Interviewer: Which surface of the target does this antibody Fv cover?

Designer: The target is a DUF5133 domain-containing protein from Streptomyces, and the Fv lies across two of its helices. Their shared face is largely hydrophobic, with charged side chains around it. Every structure here is computed, as is every verdict on whether binding rises, falls or holds.

Interviewer: The target sequence is: MLVPDPKVVRQLLTRYATLRIAHAEQETPQTARGLTEVSDALCTLMGESRILDAITAADEVLLAASRTARARTGRVPDTGEEHSLSLAV

The starting Fv is: VH: QVQLVQSEAEVKKPGSSVKVSCKASGGSSSNYAISWVRQAPGQGLEWMGGIILSRGTANYAQKFQGRVTITADKSTSTAYMELSSLRSEDTAVYYCAREVHLYGGVGWSVMLYWGQGTLVTVSS VL: DIQMTQSPSSLSASVGDRVTITCRASQSVSIFLNWYQQKPGKAPKLLIYATSNLYSGVPSRFSGSGSGTDFTLTISSLQPEDFATYYCQQNYGSPGTFGQGTKVEIK

Co-folded model of the target and the binder:
């Protein structure tokens, strides 16, 4: 699949965000496992090895699918001071 | 049961400083930031700055650069916001909020838990 | 900074009415727009995250839509407890910025 289905991409991003909120409210084995599973699914779908890269690629798919002009952002950190500790959750 | 408890209301004179505390308890110990948002009477929400507790790294809104200092004490899970050279227009309720980063790193967050607010009144 | 402009500044509506609040960004924020509800004397509460996702416990009469620069919060059937001020917030660019707020009054 050269370009992932935007509906699937949005569903996975939504699940990831929802699990991040649930895990922040209460850490459980279930939320931790869910985050790992969705992170792996996003990485596989987007063809990326790191969750931050997968999320950036997913954002580009959603922007391209909308009827608005494409926008680029500093969502991918350019400074190098962004740490990936939050992604390992 | 994430809770953010802020210090009590203060009355200050122009030209002085105020330091508001925000003690966090409960919730996940993983990645989060404490942001400071103020609200003048009858006005909207204004972001002042924030700090990542685990790193101690603070960022400030340009409007407040040079007047605001945000710090944290990891051992007590407490963040502090100090605003100097107070003026009457600094009269506001000052909120702290715990950000949850939806996608890690800086950006893409929600202010999920808010403190009760601290009224700072600046008057002669 | 990315400017967020809400409209209207205030509105009055009857219980049962459909209410629509708009939020416009000065540049694209993709889907990264949150909505908060604030009742008098209380801190804001998260209502909707990432444009259209309802936070836990938020009634289904609330919905969000949009992308890029134009976003909408809709209350399909206004209830007395929905009297509040609503704020959009973008968190796509740094710093995250709030709209000016929309006060919803019940007739």
């Amino acid at each position: 699949m050269l370009v992932p289905d935007p509906k699937v991409v949005r569903q996975l991003l939504t699940r990831y965000a929802t699990l991040r909120i649930a895990h922040a409210e209460q850490e459980t084995p279930q939320t931790a496992r869910g985050l790992t599973e969705v992170s792996d699914a996003l990485c596989t779908l987007m063809g990326e090895s790191r969750i931050l890269d997968a999320i950036t690629a997913a954002d580009e798919v959603l922007l391209a699918a909308s009827r608005t002009a494409r926008a680029r952002t500093g969502r991918v950190p350019d400074t190098g001071e962004e740490h990936s500790l939050s992604l390992a959750v | 049961q994430v809770q953010l408890v802020q210090s009590e209301a203060e009355v200050k004179k122009p030209g002085s400083s105020v330091k508001v505390s925000c003690k966090a308890s409960g919730g996940s110990s993983s990645n989060y930031a404490i942001s400071w948002v103020r609200q003048a009477p009858g006005q909207g929400l204004e972001w002042m700055g924030g700090i990542i507790l685990s790193r101690g790294t603070a960022n400030y809104a340009q409007k407040f650069q040079g007047r605001v200092t945000i710090t944290a004490d990891k051992s007590t899970s407490t963040a502090y916001m100090e605003l100097s050279s107070l003026r009457s227009e600094d009269t506001a309720v000052y909120y702290c909020a715990r950000e949850v980063h939806l996608y890690g790193g800086v950006g893409w967050s929600v202010m999920l838990y808010w403190g009760q607010g601290t009224l700072v009144t600046v008057s002669s | 900074d990315i400017q967020m402009t809400q409209s209207p500044s205030s509105l009055s509506a009857s219980v049962g009415d459909r209410v629509t609040i708009t939020c416009r960004a000065s540049q694209s924020v993709s889907i990264f727009l949150n909505w908060y509800q604030q009742k008098p004397g209380k801190a804001p509460k998260l209502l909707i995250y990432a444009t259209s996702n309802l936070y836990s416990g938020v009634p289904s009469r609330f919905s969000g839509s949009g992308s890029g620069t134009d976003f909408t919060l809709t209350i399909s059937s206004l209830q007395p407890e929905d009297f509040a001020t609503y704020y959009c917030q973008q968190n796509y660019g740094s710093p995250g910025t709030f709209g000016q707020g929309t006060k919803v009054e019940i007739k």

Numbering runs sequentially along each chain. Binder residues carry VH or VL, and the rest are the target's. We compare each design with the parent, the best so far. What does VL I31Y/Y49I do?

Designer: VL I31 grazes R10 and L62. VL Y49, in the framework, rests against A17, T18 and I21 and hydrogen-bonds to T18. Predicted binding is weaker. No reliable pose emerges, so the reason is uncertain. Isoleucine cannot supply the tyrosine's hydrogen bond, but the added bulk at VL 31 could also matter.

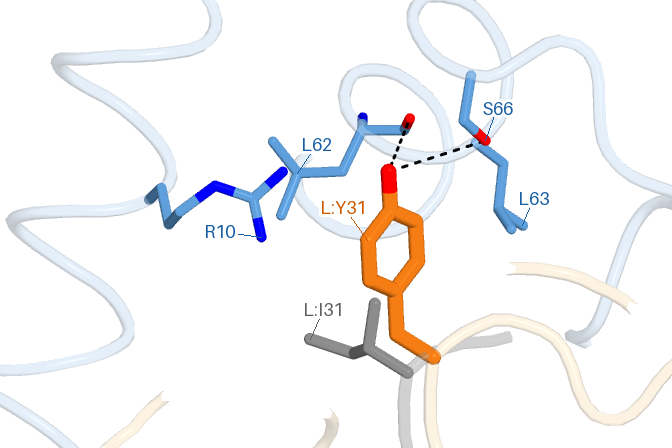
VL I31Y beside target R10, L62, L63 and S66, with the old side chain gray, the new one orange and target residues blue. These views use one predicted model apiece and draw its polar contacts as dashes; the description keeps to bonds found in a majority of the models.

Interviewer: What about VH N31L/H101Q with VL Y55K?

Designer: VH N31 brushes V89, and VH H101 hydrogen-bonds to R20 through its backbone. VL Y55 contacts I21 and E25, hydrogen-bonding to the latter. The set is predicted to be harmless, and the parent stays. In a shifted pose, VH L31 has no lasting contact, while VH Q101 keeps the backbone bond, which needs no particular side chain. VL K55 still meets I21 and forms a salt bridge with E25, plausibly standing in for tyrosine.

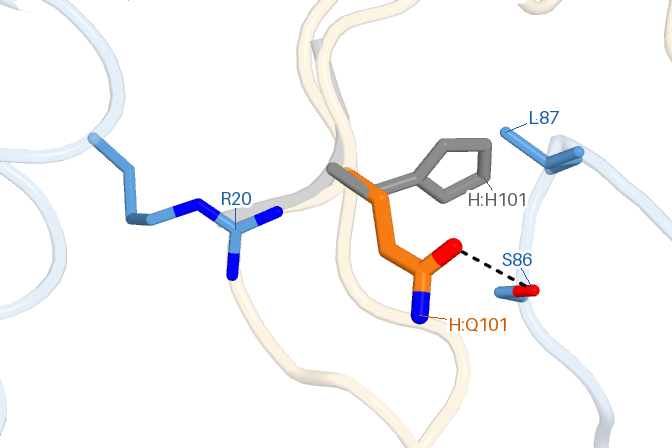
VH H101Q near target R20, S86 and L87, with the old binder laid onto the new pose.

Interviewer: And VL S30D/F32Y/N53F?

Designer: VL S30 hydrogen-bonds to D59 and touches L63. VL F32 skims D59, and VL N53 skims T14. This combination is predicted to impair binding. The pose is too uncertain to read. An aspartate facing D59 could be repelled, though the two aromatic substitutions remain suspects.

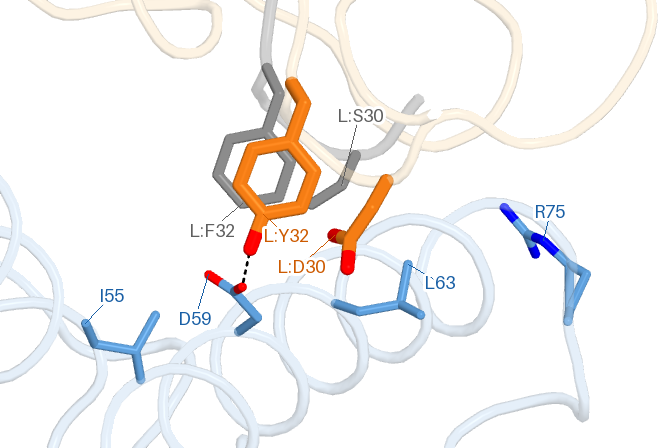
VL S30D/F32Y with target I55, D59, L63 and R75.

Interviewer: How does VL Y55L/Y92S fare?

Designer: VL Y55 holds I21 and E25, while VL Y92 lightly touches D59, L63 and R72. The pair is predicted to weaken binding, and the model finds no dependable placement. Leucine, unlike tyrosine or lysine, offers E25 no polar partner, which may contribute.

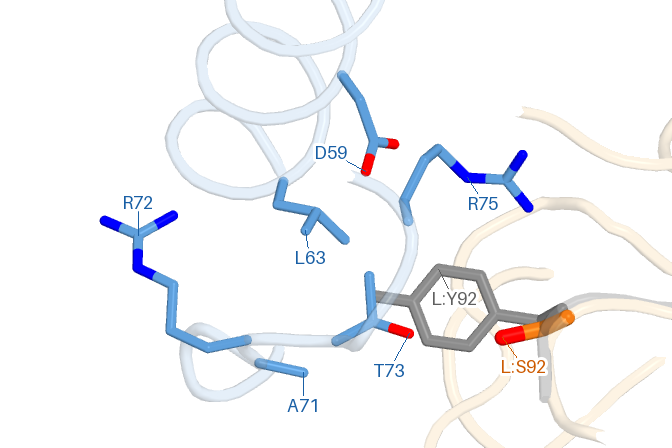
VL Y92S laid onto the parent's pose, near target D59, L63, A71, R72, T73 and R75.

Interviewer: Suppose VL Y92S comes with VH W108Q instead.

Designer: VH W108 has no lasting contact, and VL Y92 has those same light ones. Predicted binding is about the same, so the parent stays. The pose moves, with VL S92 off the target and VH Q108 grazing I55 and S86. Since serine is tolerated here, VL Y55L looks the likelier cause of the previous loss, though it never appears alone.

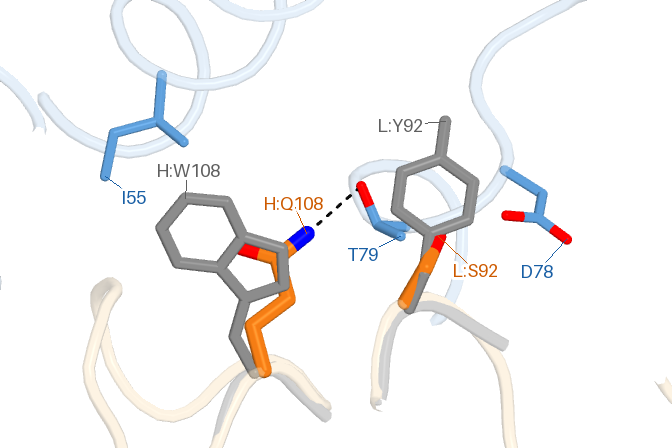
VL Y92S and VH W108Q with target I55, D78 and T79, the old binder laid onto the new pose.

Interviewer: What happens with VH G27S and VL Y49L/Y92L?

Designer: VH G27 just reaches A24, VL Y92 is marginal, and VL Y49 covers A17, T18 and I21. The substitutions are predicted to be harmful, and no trustworthy pose results. Both designs that make VL Y49 aliphatic lose ground, suggesting that its ring or hydroxyl matters, but both carry other changes.

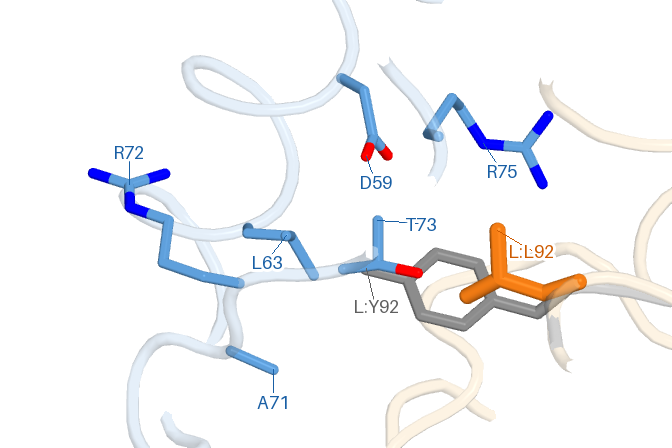
VL Y92L laid onto the parent's pose, near target D59, L63, A71, R72, T73 and R75.

Interviewer: And VH S30L alone?

Designer: VH S30 has no consistent partner on the target. The substitution is predicted to be harmless and is not kept. The pose shifts, bringing VH A33 and VH H101 against L85, but the leucine itself finds nothing to bury against.

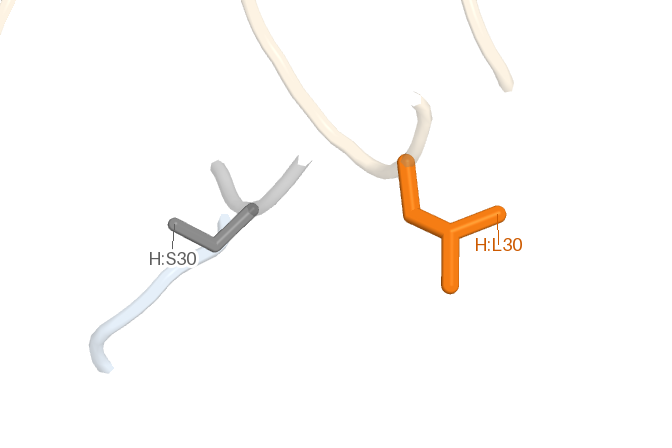
VH S30L, with the old binder laid onto the new pose and no target residue close enough to draw.

Interviewer: What comes of VH N31D/H101N/V106A?

Designer: VH N31 brushes V89, VH H101 makes its backbone bond to R20, and VH V106 has no regular contact. Predicted binding is stronger, and this becomes the parent. VH N101 keeps the R20 bond and meets V89, VH A106 grazes L85 and A88, and VH D31 has no stable partner. As the pose shifts, VH Y103 gains A17 and VH W108 gains I55. Smaller side chains may let CDR-H3 settle more closely, but no single substitution can take the credit.

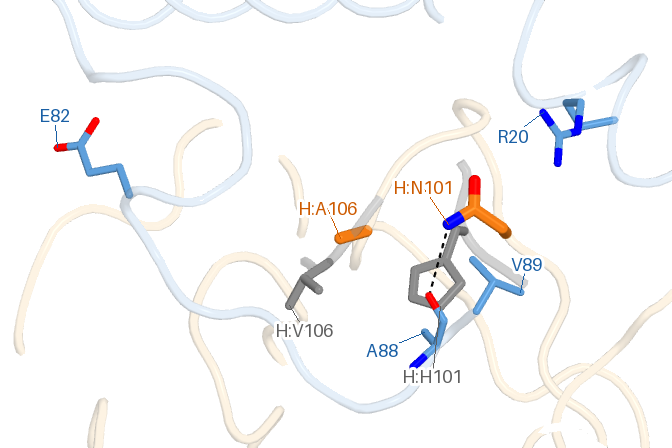
VH H101N/V106A with target R20, E82, A88 and V89.

Interviewer: From that parent, what does VL S30N do?

Designer: VL S30 hydrogen-bonds to D59. Predicted binding is essentially unchanged, so serine stays. Asparagine bonds to both the side chain and backbone of D59 and touches L63. It seems to fill the same role, and the extra contacts bring no evident gain.

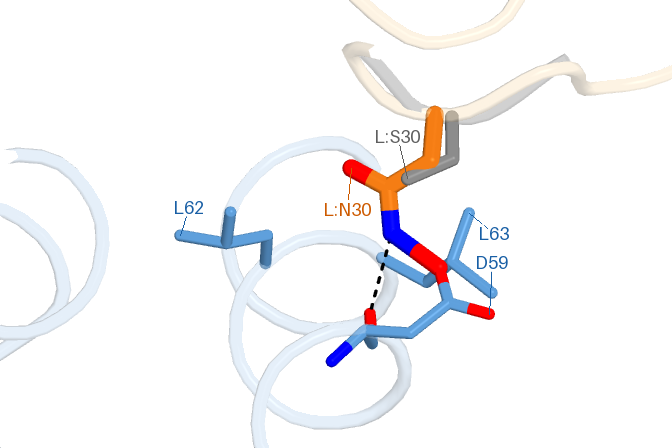
VL S30N with target D59, L62 and L63.

Interviewer: And VH N59M?

Designer: VH N59 leans on L87 in the target's tail. The swap is predicted to be neutral and is set aside. Methionine makes no lasting contact, which suggests that the touch on L87 is worth little.

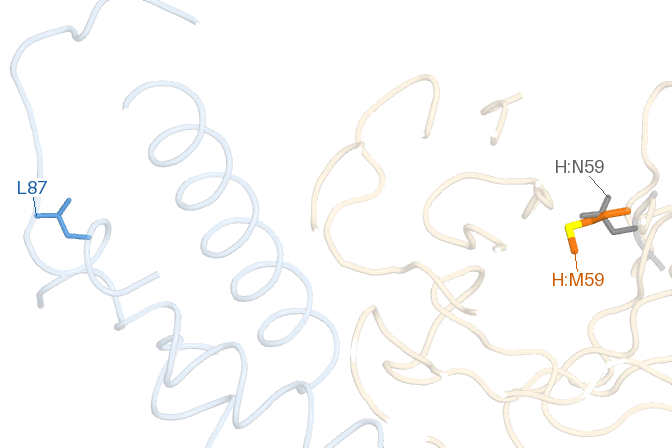
VH N59M with target L87.

Interviewer: How about VH S30R/G107M?

Designer: In this parent, VH S30 hydrogen-bonds to E27, and VH G107 skims L85, S86 and A88. Predicted binding holds level, and the parent stays. In a shifted pose, the arginine lies against E27 without a salt bridge, and the methionine has no persistent contact. These peripheral sites appear permissive.

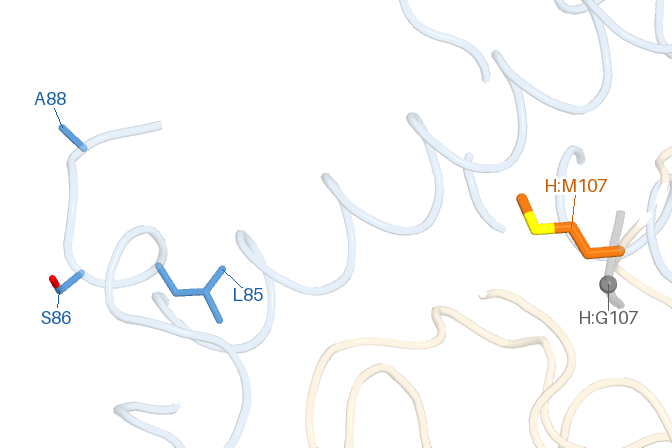
VH G107M with target L85, S86 and A88.

Interviewer: What does VL S30T/Y92R do?

Designer: Both old residues hydrogen-bond to D59 in this parent, and VL Y92 also rests against D59 and H83. The pair is predicted to strengthen binding greatly and becomes the parent. VL R92 forms a salt bridge with D59 and touches L63. VL T30 keeps the hydrogen bond and adds L62 and L63, while VL I31 gains L13. Arginine complements the acid, and threonine's extra methyl suits the leucines, so both may contribute.

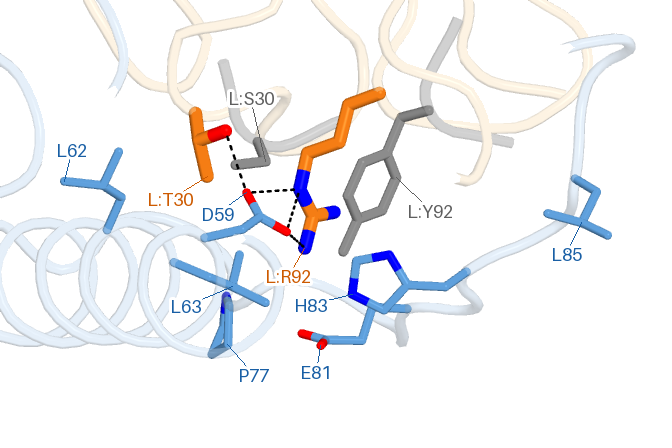
VL S30T/Y92R with target D59, L62, L63, P77, E81, H83 and L85.

Interviewer: And VH D31N with VL R92Y/S94Y?

Designer: VL R92 holds that salt bridge, whereas VH D31 and VL S94 have no regular partners. Predicted binding is much weaker. VL Y92 only grazes D59, and the other two still have no stable contact. The pose shifts, with VL T30 losing L62 and VL I31 losing R10 and L13. Losing the arginine is the likeliest explanation, although it is not isolated.

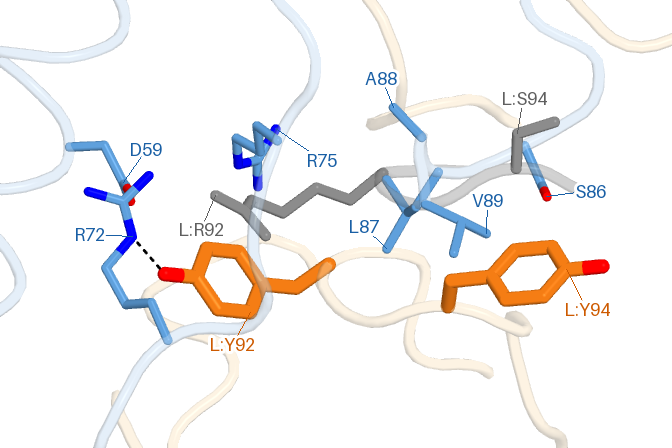
VL R92Y/S94Y with target D59, R72, R75, S86, L87, A88 and V89.

Interviewer: What about VH A33G?

Designer: VH A33 has no consistent contact in this parent. The substitution is predicted to be harmless, and alanine stays. The pose moves, but glycine finds no partner either, so the methyl group seems dispensable.

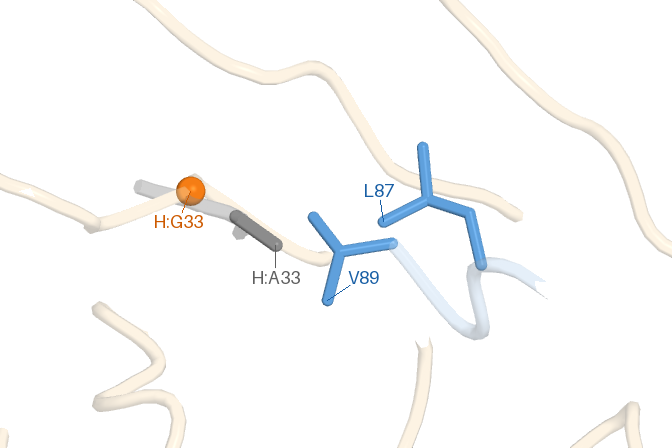
VH A33G with target L87 and V89.

Interviewer: How does VH Y32E with VL I31R turn out?

Designer: VH Y32 has no lasting contact, while VL I31 now nestles against R10, L13 and L62. The pair is predicted to impair binding severely. VL R31 keeps L62 and forms a salt bridge with D59 but gives up R10 and L13. In the shifted pose, VH V100 loses I21 and VL Y49 loses its packing against T18, despite some gains elsewhere. The new bridge probably cannot repay the lost packing, though VH E32, which has no steady partner, may also do harm.

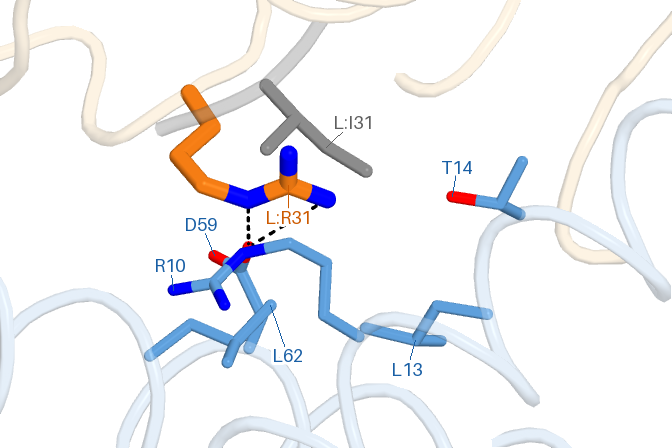
VL I31R with target R10, L13, T14, D59 and L62.

Interviewer: And VL N53A?

Designer: VL N53 lightly touches T14 and T18. The substitution is predicted to improve binding and is kept. Alanine grazes the same threonines, and VH V110 gains contact with I21. The contacts do not really explain the gain; perhaps removing an amide with no hydrogen bond to the target eases the fit.

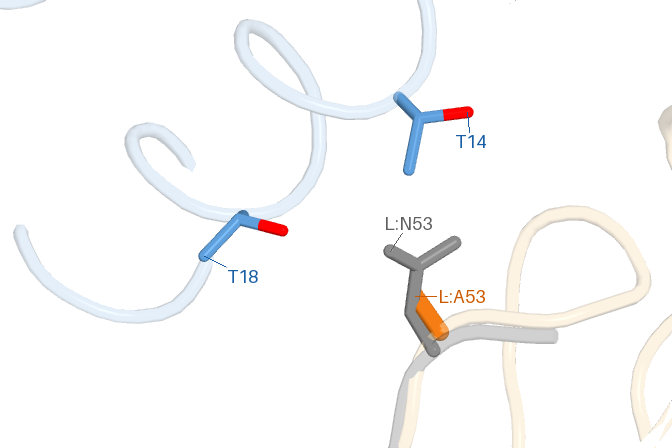
VL N53A with target T14 and T18.

Interviewer: Which design is best overall?

Designer: That one, carrying VH N31D/H101N/V106A and VL S30T/N53A/Y92R. Its predicted binding is far stronger than the starting design's, and its interface is modelled with confidence.

Its sequence is: VH: QVQLVQSEAEVKKPGSSVKVSCKASGGSSSDYAISWVRQAPGQGLEWMGGIILSRGTANYAQKFQGRVTITADKSTSTAYMELSSLRSEDTAVYYCAREVNLYGGAGWSVMLYWGQGTLVTVSS VL: DIQMTQSPSSLSASVGDRVTITCRASQSVTIFLNWYQQKPGKAPKLLIYATSALYSGVPSRFSGSGSGTDFTLTISSLQPEDFATYYCQQNRGSPGTFGQGTKVEIK

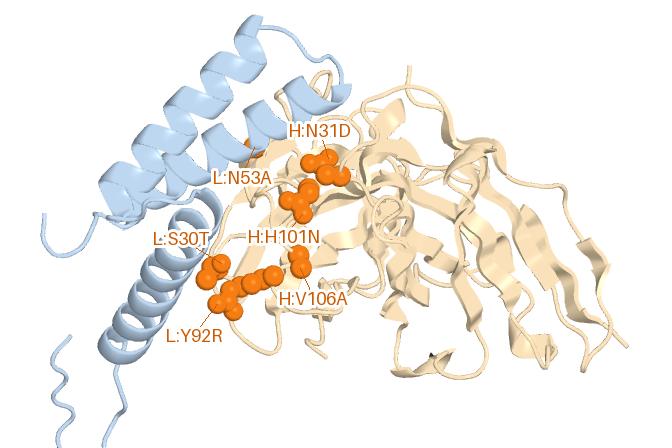
The final complex, with the target pale blue, the binder pale orange and side chains that differ from the start as orange spheres.

Interviewer: So what does this target want from a binder?

Designer: The predictions favor hydrophobic and aromatic cover for L13, Y16, A17, I21 and I55, supplied by VH V100, L102, Y103, W108 and V110, with the backbone of VH 101 bonding to R20. Around D59, L62 and L63, they favor arginine at VL 92, a small hydrogen-bond donor such as threonine at VL 30, and a compact hydrophobe at VL 31. Tyrosine at VL 49 suits T18, VL 55 seems to need a polar partner for E25, and alanine is preferred at VL 53.

With the caveat that these substitutions come in groups, the predictions argue against an acid facing D59, aliphatic replacements for VL Y49 or VL Y55, and large side chains at VL 31. Contacts with the target's tail appear to offer little.